# A minibinder against an NmrA-like domain-containing protein

Target sequence: MGAALFTTGPYIEMAISGQTVMTPSVENGVVTWRVPLGNGAVPHVSLEDCGPYVRWLFDHPERSNGMDLLVAIANISYSEMATAFGKVTGHPAQYIDTEFDTYFEKLGPMADAPAGFNADPKDKATMSIRRNFTGWWMQFRDGVLERDYKLLDEIHPGRIRSAEDFFRREEERLRRESGGKTGLWESVQKGNLKFVLKLSEDGRKGKL

Starting binder, 65 residues: SFFFIGLTLEFEWDEDDGKPTATAISSTGDDFTATVEMNGNDLTITLVDDDDDDELRLDFDDDDR

Modelled complex:
Amino acid sequence: MGAALFTTGPYIEMAISGQTVMTPSVENGVVTWRVPLGNGAVPHVSLEDCGPYVRWLFDHPERSNGMDLLVAIANISYSEMATAFGKVTGHPAQYIDTEFDTYFEKLGPMADAPAGFNADPKDKATMSIRRNFTGWWMQFRDGVLERDYKLLDEIHPGRIRSAEDFFRREEERLRRESGGKTGLWESVQKGNLKFVLKLSEDGRKGKL
Amino acid sequence: SFFFIGLTLEFEWDEDDGKPTATAISSTGDDFTATVEMNGNDLTITLVDDDDDDELRLDFDDDDR
């Protein structure tokens, strides 16, 4: 019997997608991250890198058994995020460290709803979104355990290594898919990027 | 989405058949039974909500964002 752990950081796609905890605002055309990160950094992961890591864990049980594999691109500050976005798109972006109360005010009444996929709205012991995500942001403000990036290089040599690298790959993909008409800046301006973890398409399951 | 900002998978496998089982823990601490599917490097994880038979599919190679 073998076992391993695989832990992602937060998906970097959520930092450019609508309706996430890190969705930027567009303020007079300027992409703006208003989040309570202070001088901290987030160990963002890309979705596309996850498959190679998991495949490696399955293919190398002699090494992966007992492994606690934590994966990320890098520890990414949001000043670095904004600089990389501006460099790749040619349109300046910004990070504005934002107090928790102001951040949650923008979420509105949802901030006081119970956190969790299966949360019972009547269970007063269930932690609110406000309380859950205050702790979540605080872990990045206080410092993040370093991933073993040398090991990640060995497992997946083609991995994304920076926010700039991610944004260049997204720019190329978006331009390719649109015949050159639409890139990353235009897509974020219009809110055209959704971070969607798809629900099951089998309509017979779980309804009526 | 507030529920799946990232996740932890605990894989277990049997030496005889080599097929792993998994559990997943969401960013809000929810537990799921997970099925992991690989097609080459394309990762799909299906999470099962034990209470109502609904499946939540996580497609890590989806370009439809």

The site centers on the target's N-terminal strand, G2 to T8, which pairs with the binder's first strand. Around it lie a helical face from target L47 to F58, a region around target F117, F133 and W136, and a short strand at target K198 to S200.

All structures and binding effects here are computed estimates, and none has been tested by experiment. Each mutant is compared with its parent, the best design up to that point. Substitutions are always in the binder.

## The N-terminal loop and the paired strands

What does S1P/E15I/E55D do? By the model, this mutant is less likely to bind. Binder I15 gains contact with target P61, but position 1 loses its backbone hydrogen bond to target Q19, and position 55 its bond to target S200. The weakened strand pairing may contribute. The parent stays.

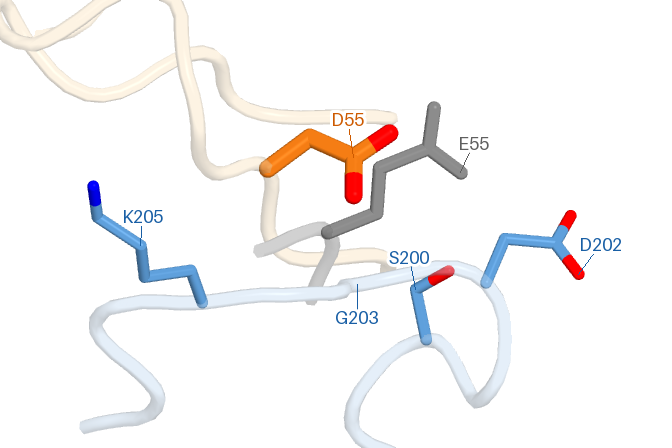
E55D near target S200, D202 and K205, with the old side chain gray, the new one orange and target residues blue. Dashes in these pictures mark polar contacts in a single prediction; only those that persist from model to model count as bonds in the text.

How does G6I/G40Q/E55H compare? It is about as likely to bind, by the model, and is not adopted. In the binder's N-terminal loop, I6 reaches target P10 and W136, which glycine cannot. Binder H55 keeps the pairing with target S200, while Q40 gives up a backbone hydrogen bond to target R55. Gains and losses may cancel.

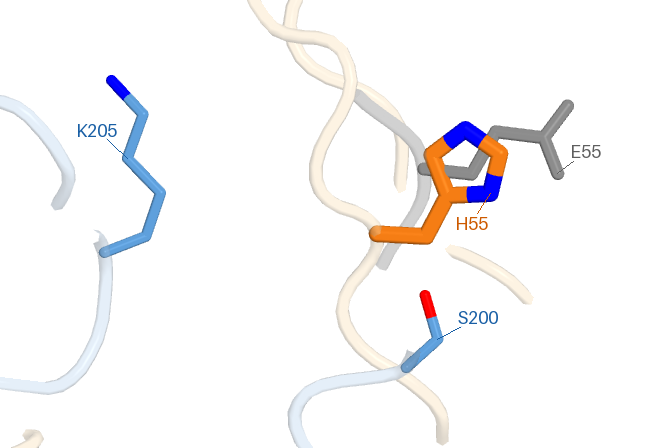
E55H beside target S200 and K205.

What about G6W alone? The model makes it more likely to bind. Glycine only grazes the target, whereas tryptophan lies against target G9 and P10. A flat ring suits exposed backbone and proline, so it probably fills unused space. This mutant becomes the parent.

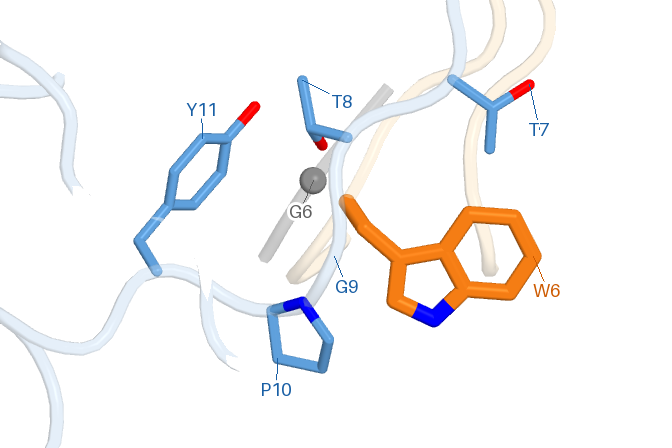
G6W beside target T7 to Y11.

What follows from I5L/L7W/M38T? Binding becomes far less likely, and the model finds no reliable pose. In the parent, binder I5 nestles against target P10, M14 and W136, binder L7 pairs with target T8, and binder M38 covers target R55 and F58. Three contact regions change together, so the cause cannot be singled out.

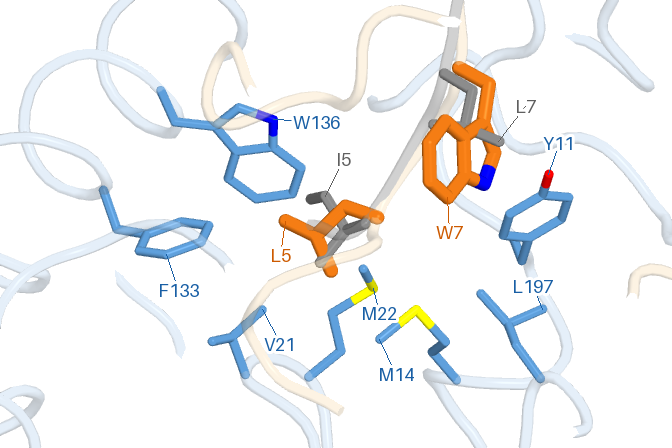
I5L/L7W among target Y11, M14, F133, W136 and L197.

How does E10L/P20T/L58I fare? It is more likely to bind, by the model, and is carried forward. The three strand positions keep their partners, target L5, F58 and L197 respectively, so the contacts explain little. Threonine and isoleucine both favor strands, and may steady the binder's sheet.

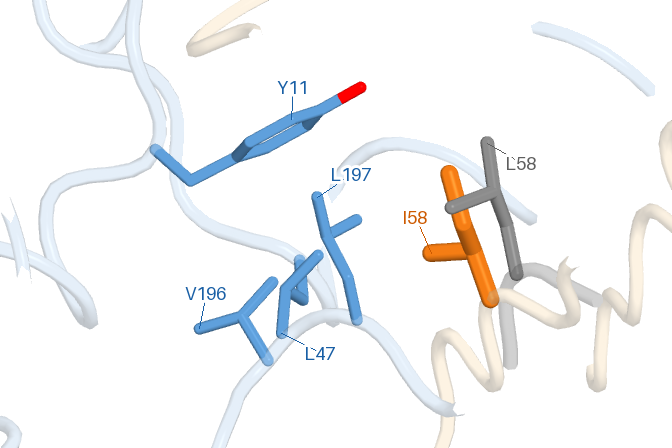
L58I beside target Y11, L47, V196 and L197.

## The helical face and its surroundings

What is the effect of L7Y/E55Y/F60M? The model rates this mutant far less likely to bind. Binder Y7 keeps its backbone bonds to target T8, but Y55 no longer pairs with target S200. Binder M60 leaves target Y11, L47 and C50 for G51, P52 and R55. This end of the interface seems to slip, and the parent stays.

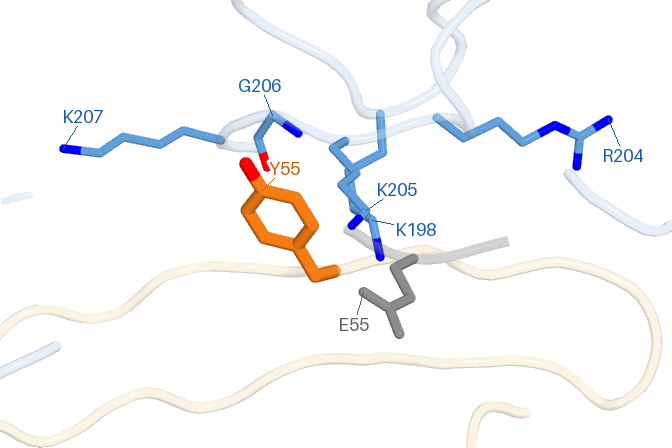
E55Y near target K198, R204 and K207, with the old binder laid onto the new pose.

Where does F3R/L43I/D49Q lead? It gives a mutant more likely to bind, by the model, and a new parent. Binder position 3 makes little contact before or after, I43 keeps target G51 and V54 but loses C50, and Q49 eases away from target F117. Elsewhere, binder W13 gains target F58 and binder I58 gains target Y11. Any benefit may be indirect.

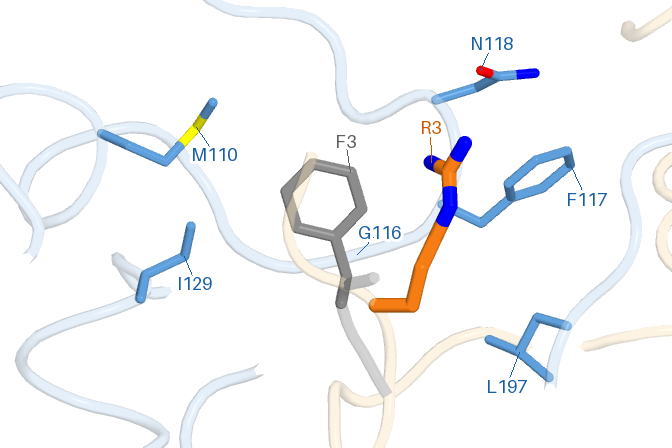
F3R near target M110, F117 and I129.

What happens with F2K/E12N/F60N? The mutant is far less likely to bind, with no trustworthy pose in the model. Binder E12 has little contact to lose. In the parent, however, binder F2 covers target T20, V21 and L107, and binder F60 sits among target F6, L47, C50 and V54. Polar replacements probably suit these largely nonpolar patches poorly.

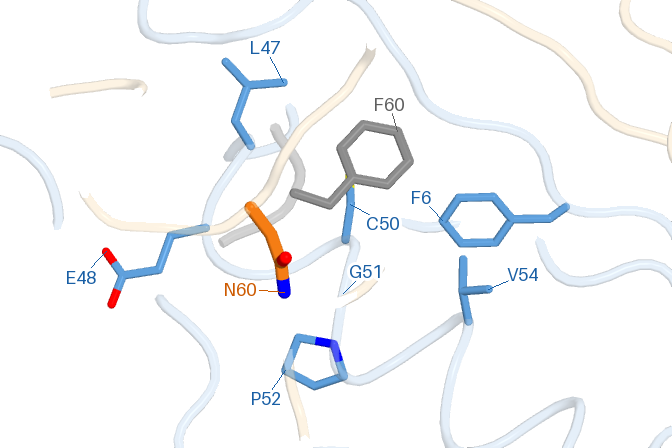
F60N among target F6, L47, C50 and V54.

And M38I/Q49N/F60W? By the model, binding is far less likely. Binder I38 keeps target F58 but loses R55, and N49 stays peripheral. The larger W60 trades target L47 for T8, hinting that an aromatic ring must also be the appropriate size here, though the substitutions are not separated.

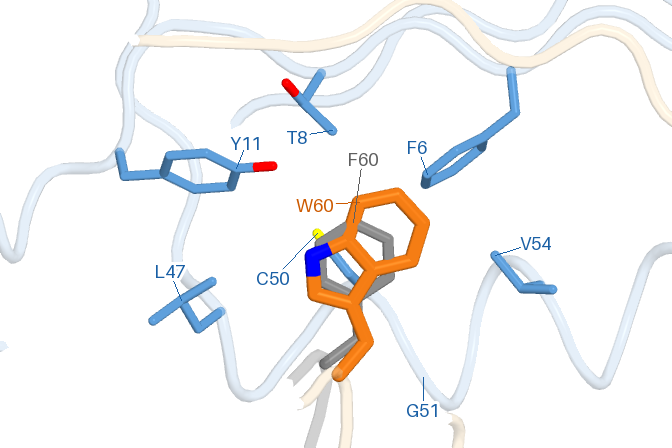
F60W among target F6, T8, L47 and V54.

## Around target F117 and L197

What does F2Y/F4Y/E55D change? The model finds it less likely to bind. Binder Y2 shifts from target V21 and L107 toward Q19 and M110, while Y4 adds a hydrogen bond to the backbone of target F117. Binder D55 still pairs with target S200 but loses the salt bridge to R204, plausibly because aspartate is shorter. The parent stays.

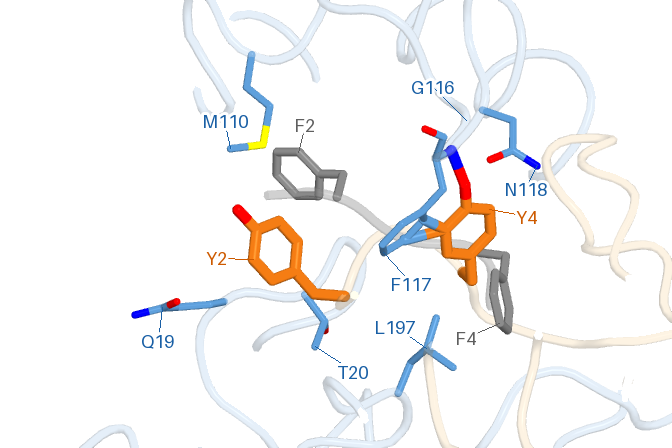
F2Y/F4Y near target Q19, M110, F117 and L197, with the old binder laid onto the new pose.

How does D52F fare? It is far less likely to bind, by the model. This binder loop residue exchanges a hydrogen bond to target N118 for packing against target F117, and the distant contact between binder F11 and target F6 disappears. A small polar group appears to serve better here than added hydrophobic surface.

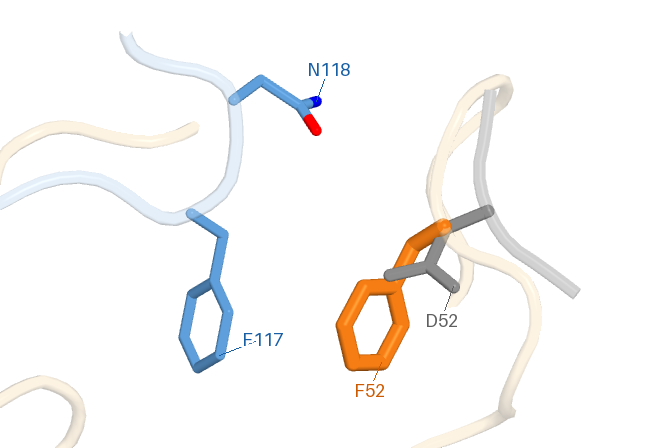
D52F beside target F117 and N118.

What comes of T20A/Q49R/I58M? The model puts its chance of binding far below the parent's. Binder A20 still meets target F58. Binder R49 gains hydrogen bonds to target F117 and N118, but binder D52 loses its own to N118. Binder M58 keeps target Y11 and L197 while losing L47 and V196, so new polar bonds may not repay lost packing.

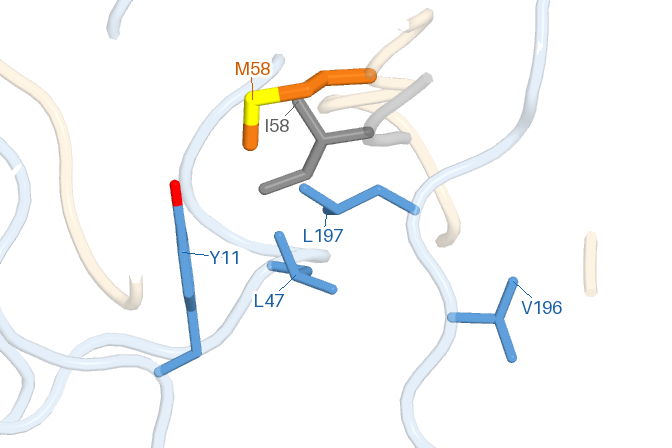
I58M beside target Y11, L47, V196 and L197.

What does I58Y do by itself? This mutant is far less likely to bind, by the model. Tyrosine adds a hydrogen bond to target Y11 but, like methionine, loses target L47 and V196. The pocket seems to prefer a compact, branched side chain to a long one.

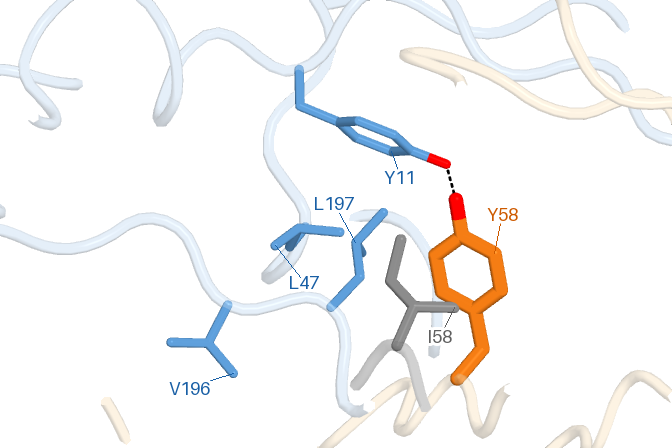
I58Y beside target Y11, L47, V196 and L197.

## The central strand and the surrounding rim

What is the result of E12D? By the model, it is less likely to bind. Both side chains merely brush target M1 to A3, so the contacts offer no explanation. Aspartate's lower preference for strands is one possibility.

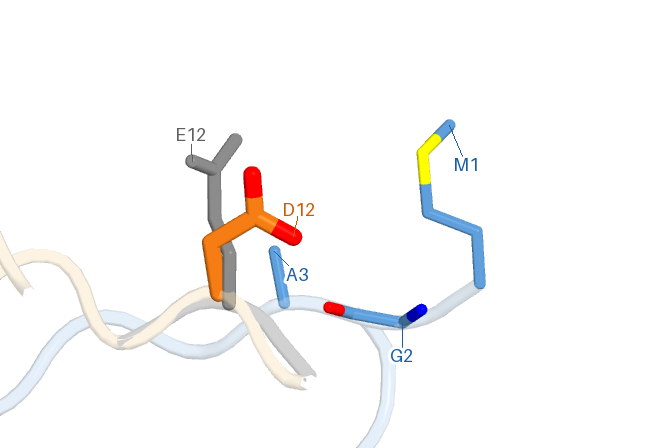
E12D near target M1, G2 and A3.

How about D62T, in the binder's tail? The model makes binding far less likely. Threonine removes a negative charge near target E48 and touches target G51, both apparently helpful. Yet binder W13, N41 and D54 lose contact with target F58, P52 and L199 respectively. The local chemistry does not account for the result.

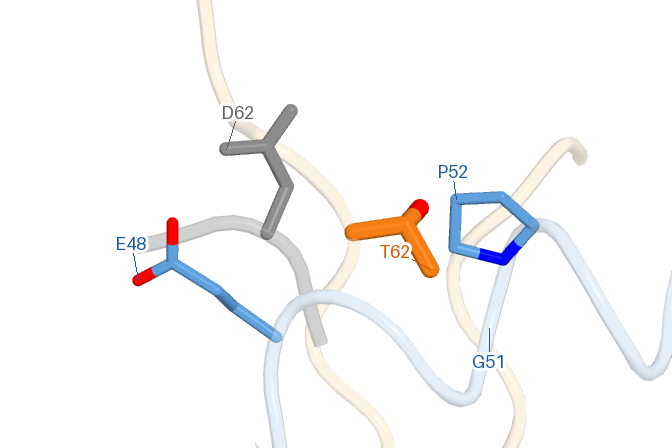
D62T near target E48, G51 and P52.

How does D30A/M38R/I58L compare? It is far less likely to bind, and the model cannot place it reliably. Alanine lacks the carboxylate of binder D30, which hydrogen-bonds to the backbone of target F117. Arginine at binder position 38 would bring positive charge beside target R55. Leucine at 58 allowed a pose in earlier designs, making the other two likelier suspects.

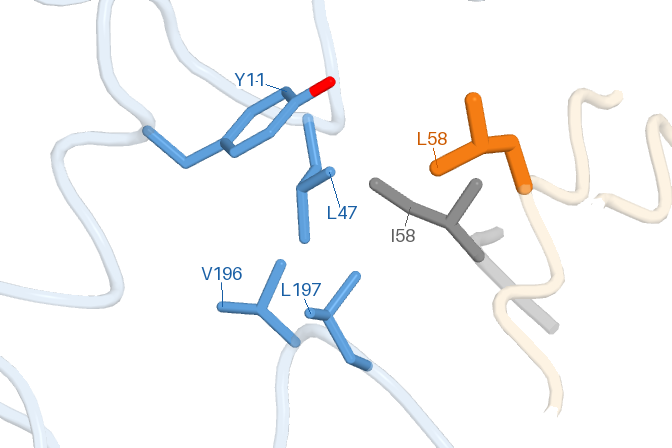
I58L near target Y11, L47, V196 and L197, with the mutant laid onto the earlier design's pose.

What does F4M/L9V/W13Q do? Binding is far less likely, by the model. Binder M4 keeps target L197. Binder V9 and Q13 keep their backbone bonds, but V9 stops packing against target F6, and Q13 loses tryptophan's broad contact with target G2 to A4, F58, P61 and N65. Strand pairing probably needs side-chain packing to support it.

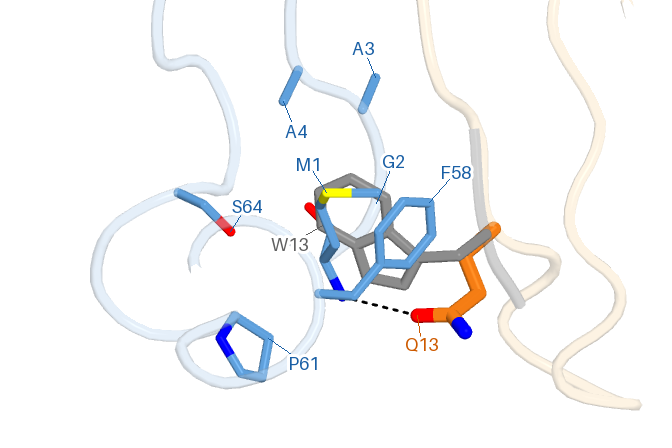
W13Q near target G2 to A4, F58 and P61.

What happens with T8L/D30S/M38Q? The model yields no dependable pose and rates the mutant far less likely to bind. Leucine cannot make binder T8's side-chain hydrogen bond to target T7. The other substitutions alter binder contacts with target F117 and with target R55 and F58. Any of the three could be responsible.

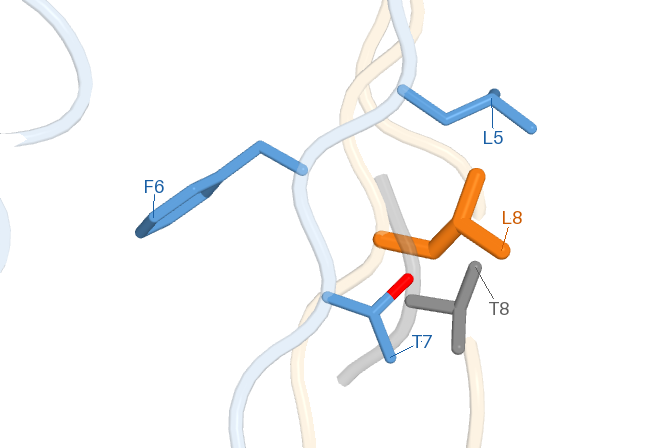
T8L beside target L5, F6 and T7.

## What the target wants from a binder

The best design carries G6W, E10L/P20T/L58I and F3R/L43I/D49Q. By the model, it is far more likely to bind than the starting design, and its interface is predicted with confidence.

Final sequence: SFRFIWLTLLFEWDEDDGKTTATAISSTGDDFTATVEMNGNDITITLVQDDDDDELRIDFDDDDR

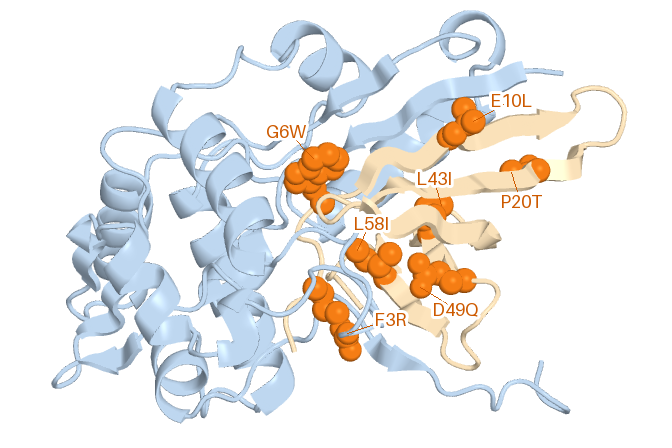
The final complex, with the target pale blue, the binder pale orange and side chains that differ from the start as orange spheres.

The predictions favor a binder strand whose L7, L9, F11 and W13 pair with the target's N-terminal strand, with the last three adding hydrophobic packing. A second pairing joins binder E55 and R57 to target S200 and K198.

Single substitutions support tryptophan at binder position 6 over target G9 and P10, and compact isoleucine at 58 against target Y11, L47, V196 and L197. They also favor keeping binder D52, which bonds to target N118, and, for less clear reasons, E12 and D62.

Combined substitutions suggest, less firmly, keeping nonpolar side chains at binder F2, I5, M38 and F60, and hydrogen-bonding ones at T8, D30 and E55. The predictions discourage shrinking the large hydrophobic contacts, making them polar, or accepting a new hydrogen bond at the cost of existing packing.